# Antibody variants against the Bacillota arginine repressor

The target is the arginine repressor from Bacillota: MKKEKRLDLILTAIQENNFNKKQQIVDYMMRHFGVYYSLTTISRDLQELDVYKIPVENNKYIYKKMNKNKQLDARKHLEAYRDEILKITIIKNYVLIKTSPGFAQSIGYYIDQLQIKEIIGTIGGNDALMVLTASSEMAQYVYYQLFHTAVETQN

The starting Fv, with heavy (HC) and light (LC) chains each numbered sequentially: VH: QVQLQQSGPRLVRPSQTLSLTCAISGDSISTIGIAWSWIRQSPSRGLEWLGRTVYFGEWYNDYAVSVKSRITVNPDTSRNQFTLQLNSVTPEDTALYYCARDLRSGGIVIGGVFAYWGQGTLVTVSS VL: QSALTQPASVSGSPGQSITISCTGTSSDGGILGKYNWYQQHPDKAPKVLLYEVSKRLSGVSSRFSGSKSGNTASLTISGLQAEDQADYHCSSLDLTLYSVFGGGTKLTVL

Structure prediction before any mutation:
Amino acid sequence: MKKEKRLDLILTAIQENNFNKKQQIVDYMMRHFGVYYSLTTISRDLQELDVYKIPVENNKYIYKKMNKNKQLDARKHLEAYRDEILKITIIKNYVLIKTSPGFAQSIGYYIDQLQIKEIIGTIGGNDALMVLTASSEMAQYVYYQLFHTAVETQN
Amino acid sequence: QVQLQQSGPRLVRPSQTLSLTCAISGDSISTIGIAWSWIRQSPSRGLEWLGRTVYFGEWYNDYAVSVKSRITVNPDTSRNQFTLQLNSVTPEDTALYYCARDLRSGGIVIGGVFAYWGQGTLVTVSS
Amino acid sequence: QSALTQPASVSGSPGQSITISCTGTSSDGGILGKYNWYQQHPDKAPKVLLYEVSKRLSGVSSRFSGSKSGNTASLTISGLQAEDQADYHCSSLDLTLYSVFGGGTKLTVL
């Protein structure tokens, strides 16, 4: 059996069941798919799938895929900072963000956590944040991704 | 005034590809930052956003998770139109399909606010 | 399952005020909280009334107003008129900036 197919079957089993021991996963895979797994193979596959034992009650744990989508977490934090963003200007390939004093570096950190590929990097001072992109169009795209708005050309 | 005119077949067989076209007048499809969306409506699921295309020097597409594996939205700048392709349709894809454009107010495009709609195309997926 | 929950129907008599709610579920995806409202008459495409919670498009009557408290947006129609009989849809963006719609509310004017 190909590794890709094996991983898909394990992920399906985890998503449909509340397992708290690796042997339960091994038994399930044999029973429902007719596929034998060693504990060593299951352990390696769970690690590759980012599946961990997570608490769900006071004294119970289950195996669950951790969806550590940093983009979603960063967007929640950026929404909390929305009132501290005072002005945004697109200049060539830069997005200049003016903030309340003391907020520029925190906002820049969460913008970086969005992992927008068109952002080359950010530099923050006390009340200003510069977002570097590769072109004027990329700067406009980044602005749209950050604020879900677009301005007509300011060239 | 901006107008969106839809065209395409109204009957599609299961497993085939649904294809619809939205022709635009009074605006350019390649205006930077204006997103062009497909939205469908059925009695069981109500309004459902399917995907969009938007130009920022390059074309960017976003697709709803429910259809991401089967959908393509293609701009055609030479004809000032955009198309929906939905592969491997089932009867659950039976719906009234709309194309739509985001709101522009005061020189600003406000994403996800659909101010202009096509006339709608009722597509039935049946043998 | 919509991430935005609306009542299936509401009714009112001419001259009354009615309110339609739209509540975002805050499970894994969340909702950005910039709610929009559409009116849809039979056999017509939806028409946007309000965007960003409370901003009216030009030409929309001041009888339509919007507000938000927590995860719940409200559309209020004052001075109810027969022509207000329609379906009303709320929408917003999820955290991935994808559009989501409520299930819709049928308003009946008695």

All structures and outcomes here are predicted by a model, and none has been measured.

## CDR-L3 and CDR-H2

LC Leu95 in CDR-L3 rests against target Lys76, and its backbone hydrogen-bonds to target Arg75. What does LC L95N do?

Prediction: The variant ranks about level with the parent sequence, which is retained. Asn95 keeps the hydrogen bond and lies against target Leu72. A bond made through the backbone plausibly tolerates a different side chain.

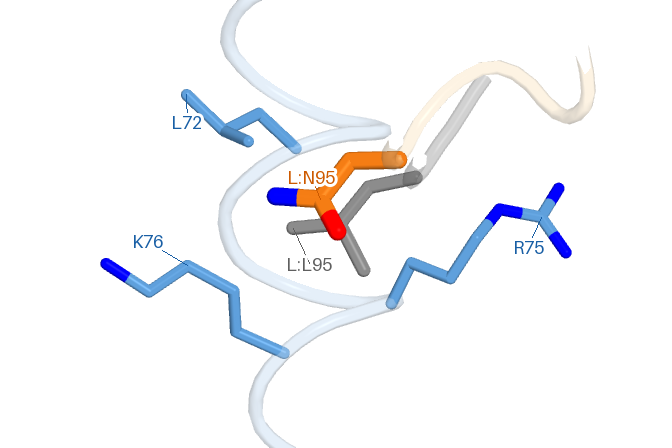
LC L95N near target Leu72, Arg75 and Lys76, with the old side chain gray, the new one orange and target residues blue. Here and below, any dashes link polar atoms that lie close in one sampled model; a bond that most other predictions lack is treated as absent in the text.

HC Gly57 in CDR-H2 only grazes target Glu137. How does HC G57K fare?

Prediction: The calculation strongly disfavors it, and it is dropped. No reliable pose emerges, so the cause is uncertain, but the loop may need glycine's small size or backbone freedom.

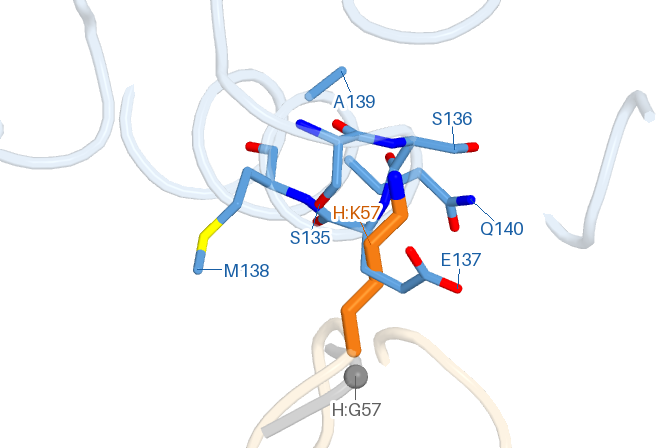
HC G57K overlaid on the parent pose, beside target residues Ser135 to Gln140.

HC Tyr60 in CDR-H2 hydrogen-bonds to target Glu118 and leans on target Tyr141. What follows from HC Y60E?

Prediction: This variant ranks far lower and cannot be placed with confidence, so tyrosine stays. The mutation removes the ring and would bring a negative charge near Glu118, both likely costs.

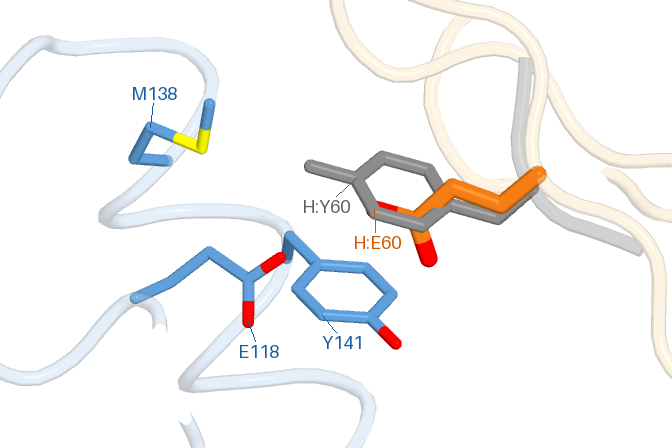
HC Y60E overlaid on the parent pose, with target Glu118, Met138 and Tyr141.

HC Glu58, also in CDR-H2, has no lasting contact with the target. What is the effect of HC E58D?

Prediction: The ranking hardly moves, and the mutation is not kept. Asp58 makes no steady contact either, so the two acids seem interchangeable. Elsewhere, HC Val109 loses its packing against target Ala150.

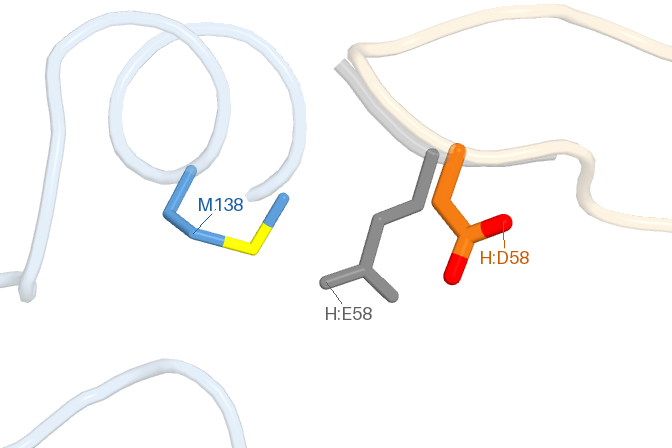
HC E58D, shown with target Met138.

## Across the heavy-chain loops

HC Val109 in CDR-H3 sits against target Ala150, and their backbones share a hydrogen bond. Where does HC V109M rank?

Prediction: It roughly ties with the parent sequence, and valine remains. Met109 loses both interactions and merely brushes target Thr149. The contacts do not explain why this costs so little.

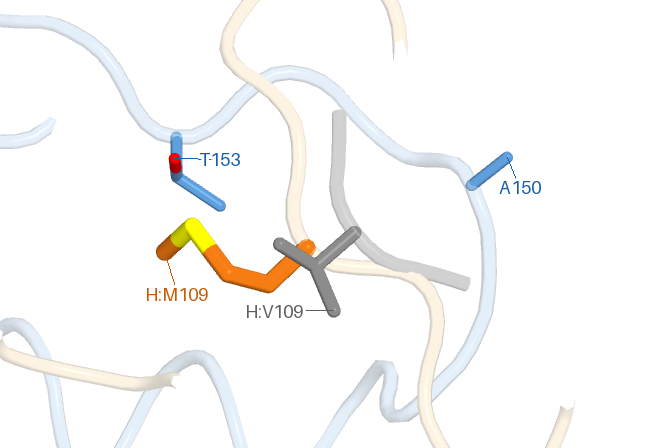
HC V109M, shown with target Ala150 and Thr153.

HC Phe56 in CDR-H2 nestles among target Gln140, Tyr141, Tyr144 and Ala150. What happens with HC F56L?

Prediction: Leucine is heavily disfavored and is set aside, with no dependable pose. Although hydrophobic, it probably cannot match the broad, flat face that phenylalanine offers the target's tyrosines.

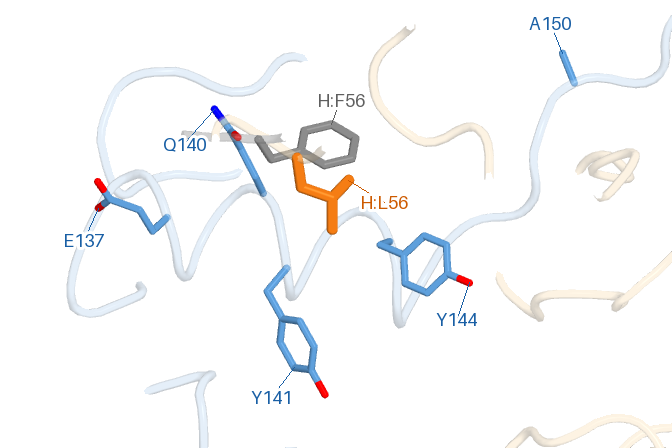
HC F56L among target Gln140, Tyr141, Tyr144 and Ala150.

HC Ala35 in CDR-H1 just reaches target Tyr144. How does the calculation treat HC A35P?

Prediction: It favors the mutation, which joins the parent sequence. Pro35 packs against Tyr144, and LC Leu32 gains contact with target His148. Proline's ring presumably supplies more nonpolar surface and may also steady the loop.

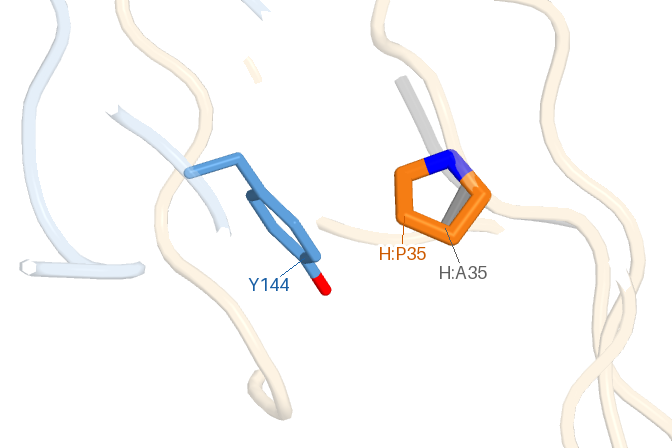
HC A35P beside target Tyr144.

HC Glu58 still lacks a steady partner on the target. What does HC E58R do?

Prediction: The variant ranks higher and becomes the parent sequence. Arg58 forms a salt bridge with target Glu118. A long, positive side chain appears to suit this acidic neighbor better than glutamate or aspartate does.

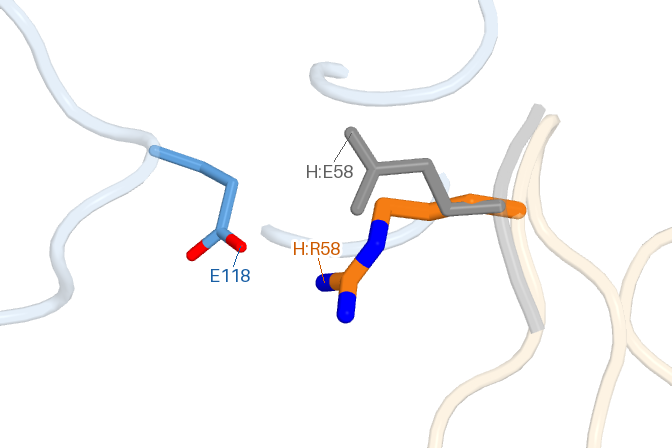
HC E58R beside target Glu118.

The ring of HC Phe56 contacts target Gln140, Tyr141, Tyr144 and Ala150. How does HC F56V compare?

Prediction: It falls far below the parent sequence and is discarded. The model settles on no convincing pose. Valine is even smaller than leucine and likely leaves this site underfilled.

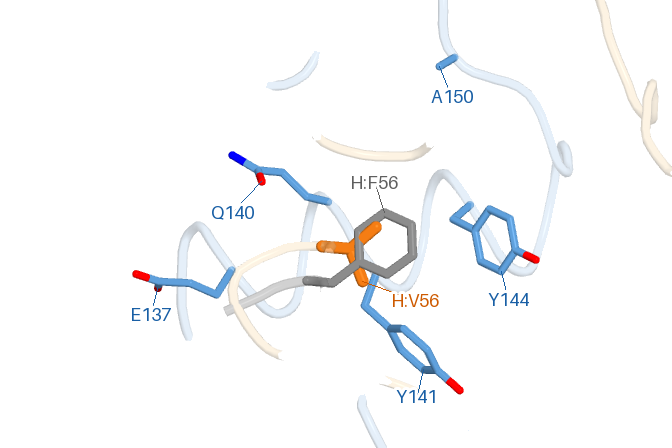
HC F56V among target Gln140, Tyr141, Tyr144 and Ala150.

HC Gly33 in CDR-H1 makes only glancing contact with target Ala150. What comes of HC G33Y?

Prediction: The calculation disfavors it, so glycine stays. Tyr33 spreads over target Gln140 and the stretch from Ala150 to Thr153, but HC Pro35 loses its packing against target Tyr144. The bulky ring may displace a contact worth more than those it adds.

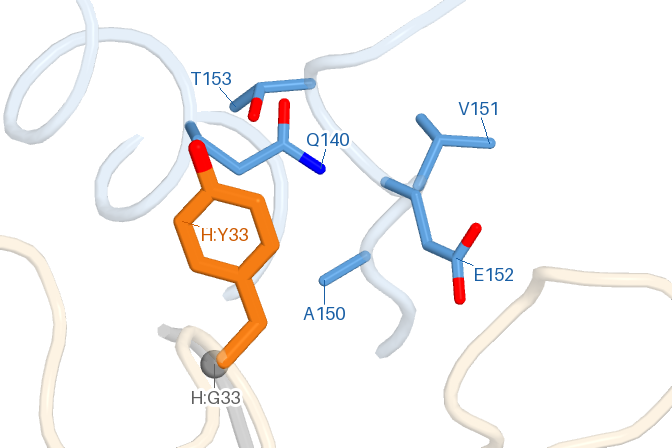
HC G33Y with target Gln140 and Ala150 to Thr153.

HC Tyr60 now packs against target Glu118 and Tyr141 while hydrogen-bonding to the former. Where does HC Y60K land?

Prediction: It ranks lower and is not adopted. Lys60 makes a salt bridge with Glu118 and lies along target Met138 and Tyr141. Positive charge seems less harmful here than negative charge, yet no substitute for tyrosine's ring and hydroxyl.

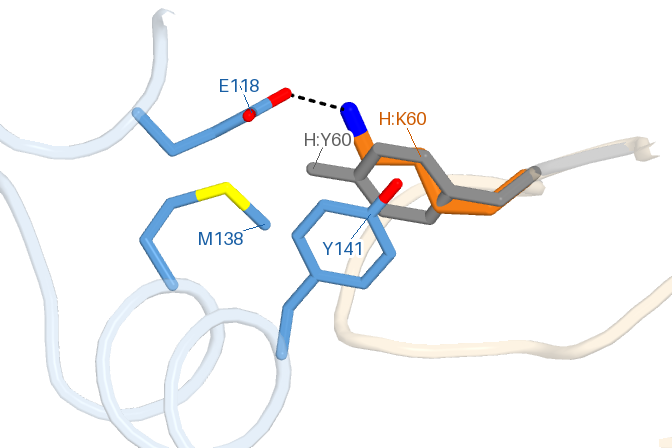
HC Y60K with target Glu118, Met138 and Tyr141.

## The light-chain loops

LC Asp28 in CDR-L1 lightly touches target Lys76. What is the effect of LC D28Y?

Prediction: The calculation has no real preference, and the parent sequence stands. Tyr28 finds no stable target contact, which suggests a position at the margin of the interface.

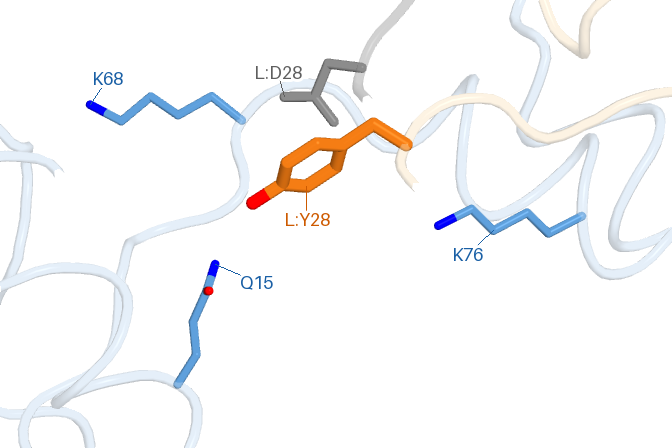
LC D28Y, shown with target Gln15, Lys68 and Lys76.

LC Leu97 in CDR-L3 lies against target Arg75, Gln145 and His148. How does LC L97G fare?

Prediction: This mutation is favored and carried forward. Gly97 only skims His148, but HC Arg52 gains a hydrogen bond to target Tyr144, and HC Ile108 meets target Val151. Meanwhile, LC Leu95 loses its backbone bond to Arg75, and LC Thr96 its packing against target Leu72. Removing the side chain may let the heavy chain settle more closely.

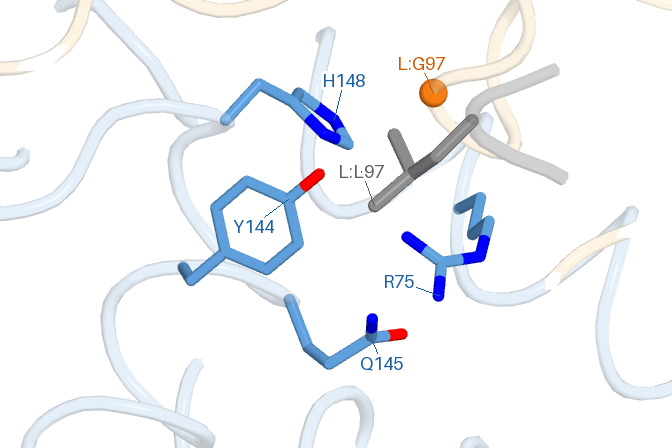
LC L97G with target Arg75, Tyr144, Gln145 and His148.

## CDR-H2 and CDR-H3

HC Phe56 occupies the site lined by target Gln140, Tyr141, Tyr144 and Ala150. What follows from HC F56I?

Prediction: The variant ranks far lower, lacks a trustworthy pose and is dropped. Together with leucine and valine, isoleucine suggests that hydrophobicity is insufficient here without aromatic size and shape.

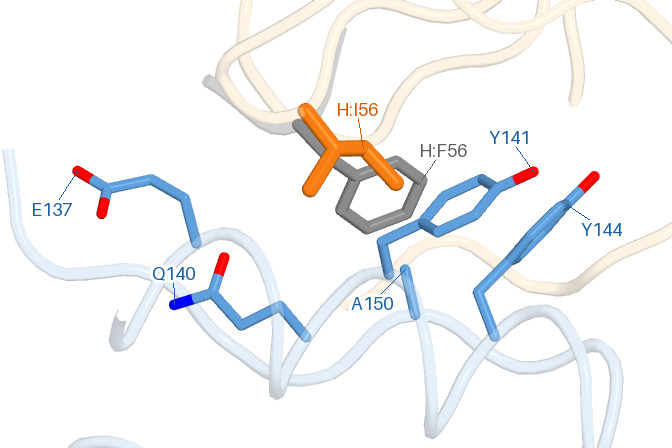
HC F56I among target Gln140, Tyr141, Tyr144 and Ala150.

HC Arg104 in CDR-H3 forms a salt bridge with target Glu152. What happens with HC R104Y?

Prediction: Tyrosine is disfavored, and arginine is retained. Tyr104 has no consistent target contact, so the lost charge pair is the likely cause.

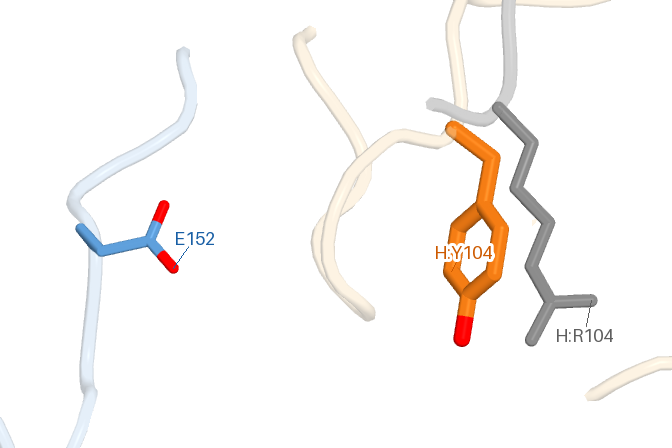
HC R104Y, shown with target Glu152.

HC Tyr60 holds its hydrogen bond to target Glu118 and its packing against that residue and target Tyr141. How does HC Y60R compare?

Prediction: It ranks below the parent sequence and is not kept. Arg60 packs against both residues and forms a salt bridge with Glu118. As with lysine, a flexible cation seems to fit less well than the rigid ring. Elsewhere, HC Gly107 gains a backbone hydrogen bond with target Glu152, while HC Ile108 loses its packing against target Val151.

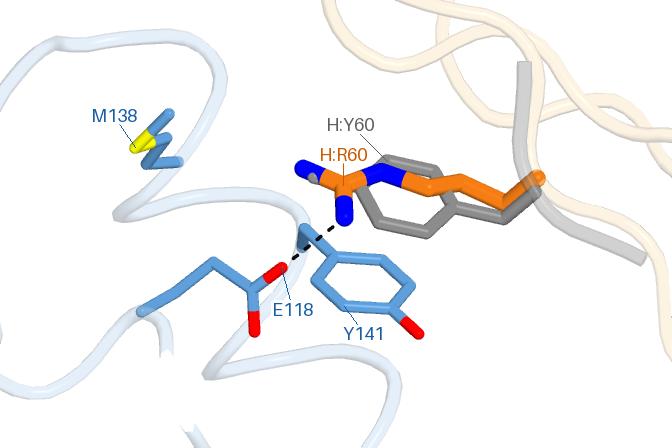
HC Y60R with target Glu118, Met138 and Tyr141.

## The whole interface

The best design carries HC A35P, HC E58R and LC L97G. It ranks far higher than the start, and its interface is predicted with confidence.

Its sequence is: VH: QVQLQQSGPRLVRPSQTLSLTCAISGDSISTIGIPWSWIRQSPSRGLEWLGRTVYFGRWYNDYAVSVKSRITVNPDTSRNQFTLQLNSVTPEDTALYYCARDLRSGGIVIGGVFAYWGQGTLVTVSS VL: QSALTQPASVSGSPGQSITISCTGTSSDGGILGKYNWYQQHPDKAPKVLLYEVSKRLSGVSSRFSGSKSGNTASLTISGLQAEDQADYHCSSLDLTGYSVFGGGTKLTVL

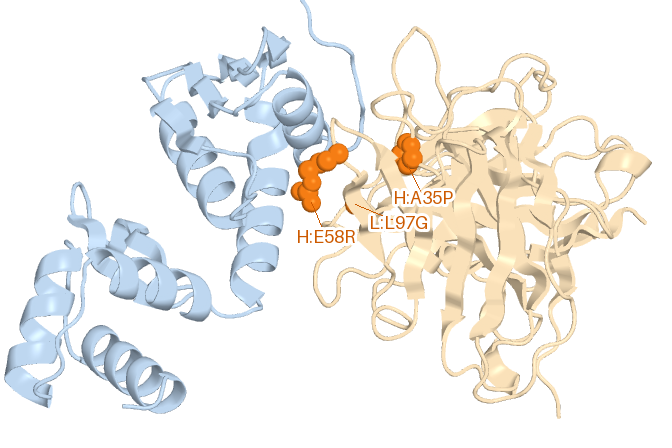
The final complex, with the target pale blue, the binder pale orange and side chains that differ from the start as orange spheres.

What does this target want from a binder?

The predictions favor rings against the target helix bearing Tyr141 and Tyr144: phenylalanine at HC 56, tyrosine at HC 60 and proline at HC 35, supported by a hydrogen bond from HC Arg52. They also favor arginine at HC 104, facing target Glu152, and at HC 58, although the latter's salt bridge to target Glu118 is not among the final model's steady contacts.

HC Val109 and Gly111 pair through their backbones with target Ala150 and His148, respectively, though methionine is tolerated at HC 109. LC Leu32 and Leu93 also cover His148, while glycine is preferred to leucine at LC 97.

The calculations argue against aliphatic replacements at HC 56, either charge at HC 60, lysine at HC 57, and tyrosine at HC 33 or HC 104. Extra contacts alone do not ensure a higher rank, so each mutation is best judged by its predicted effect on the whole interface.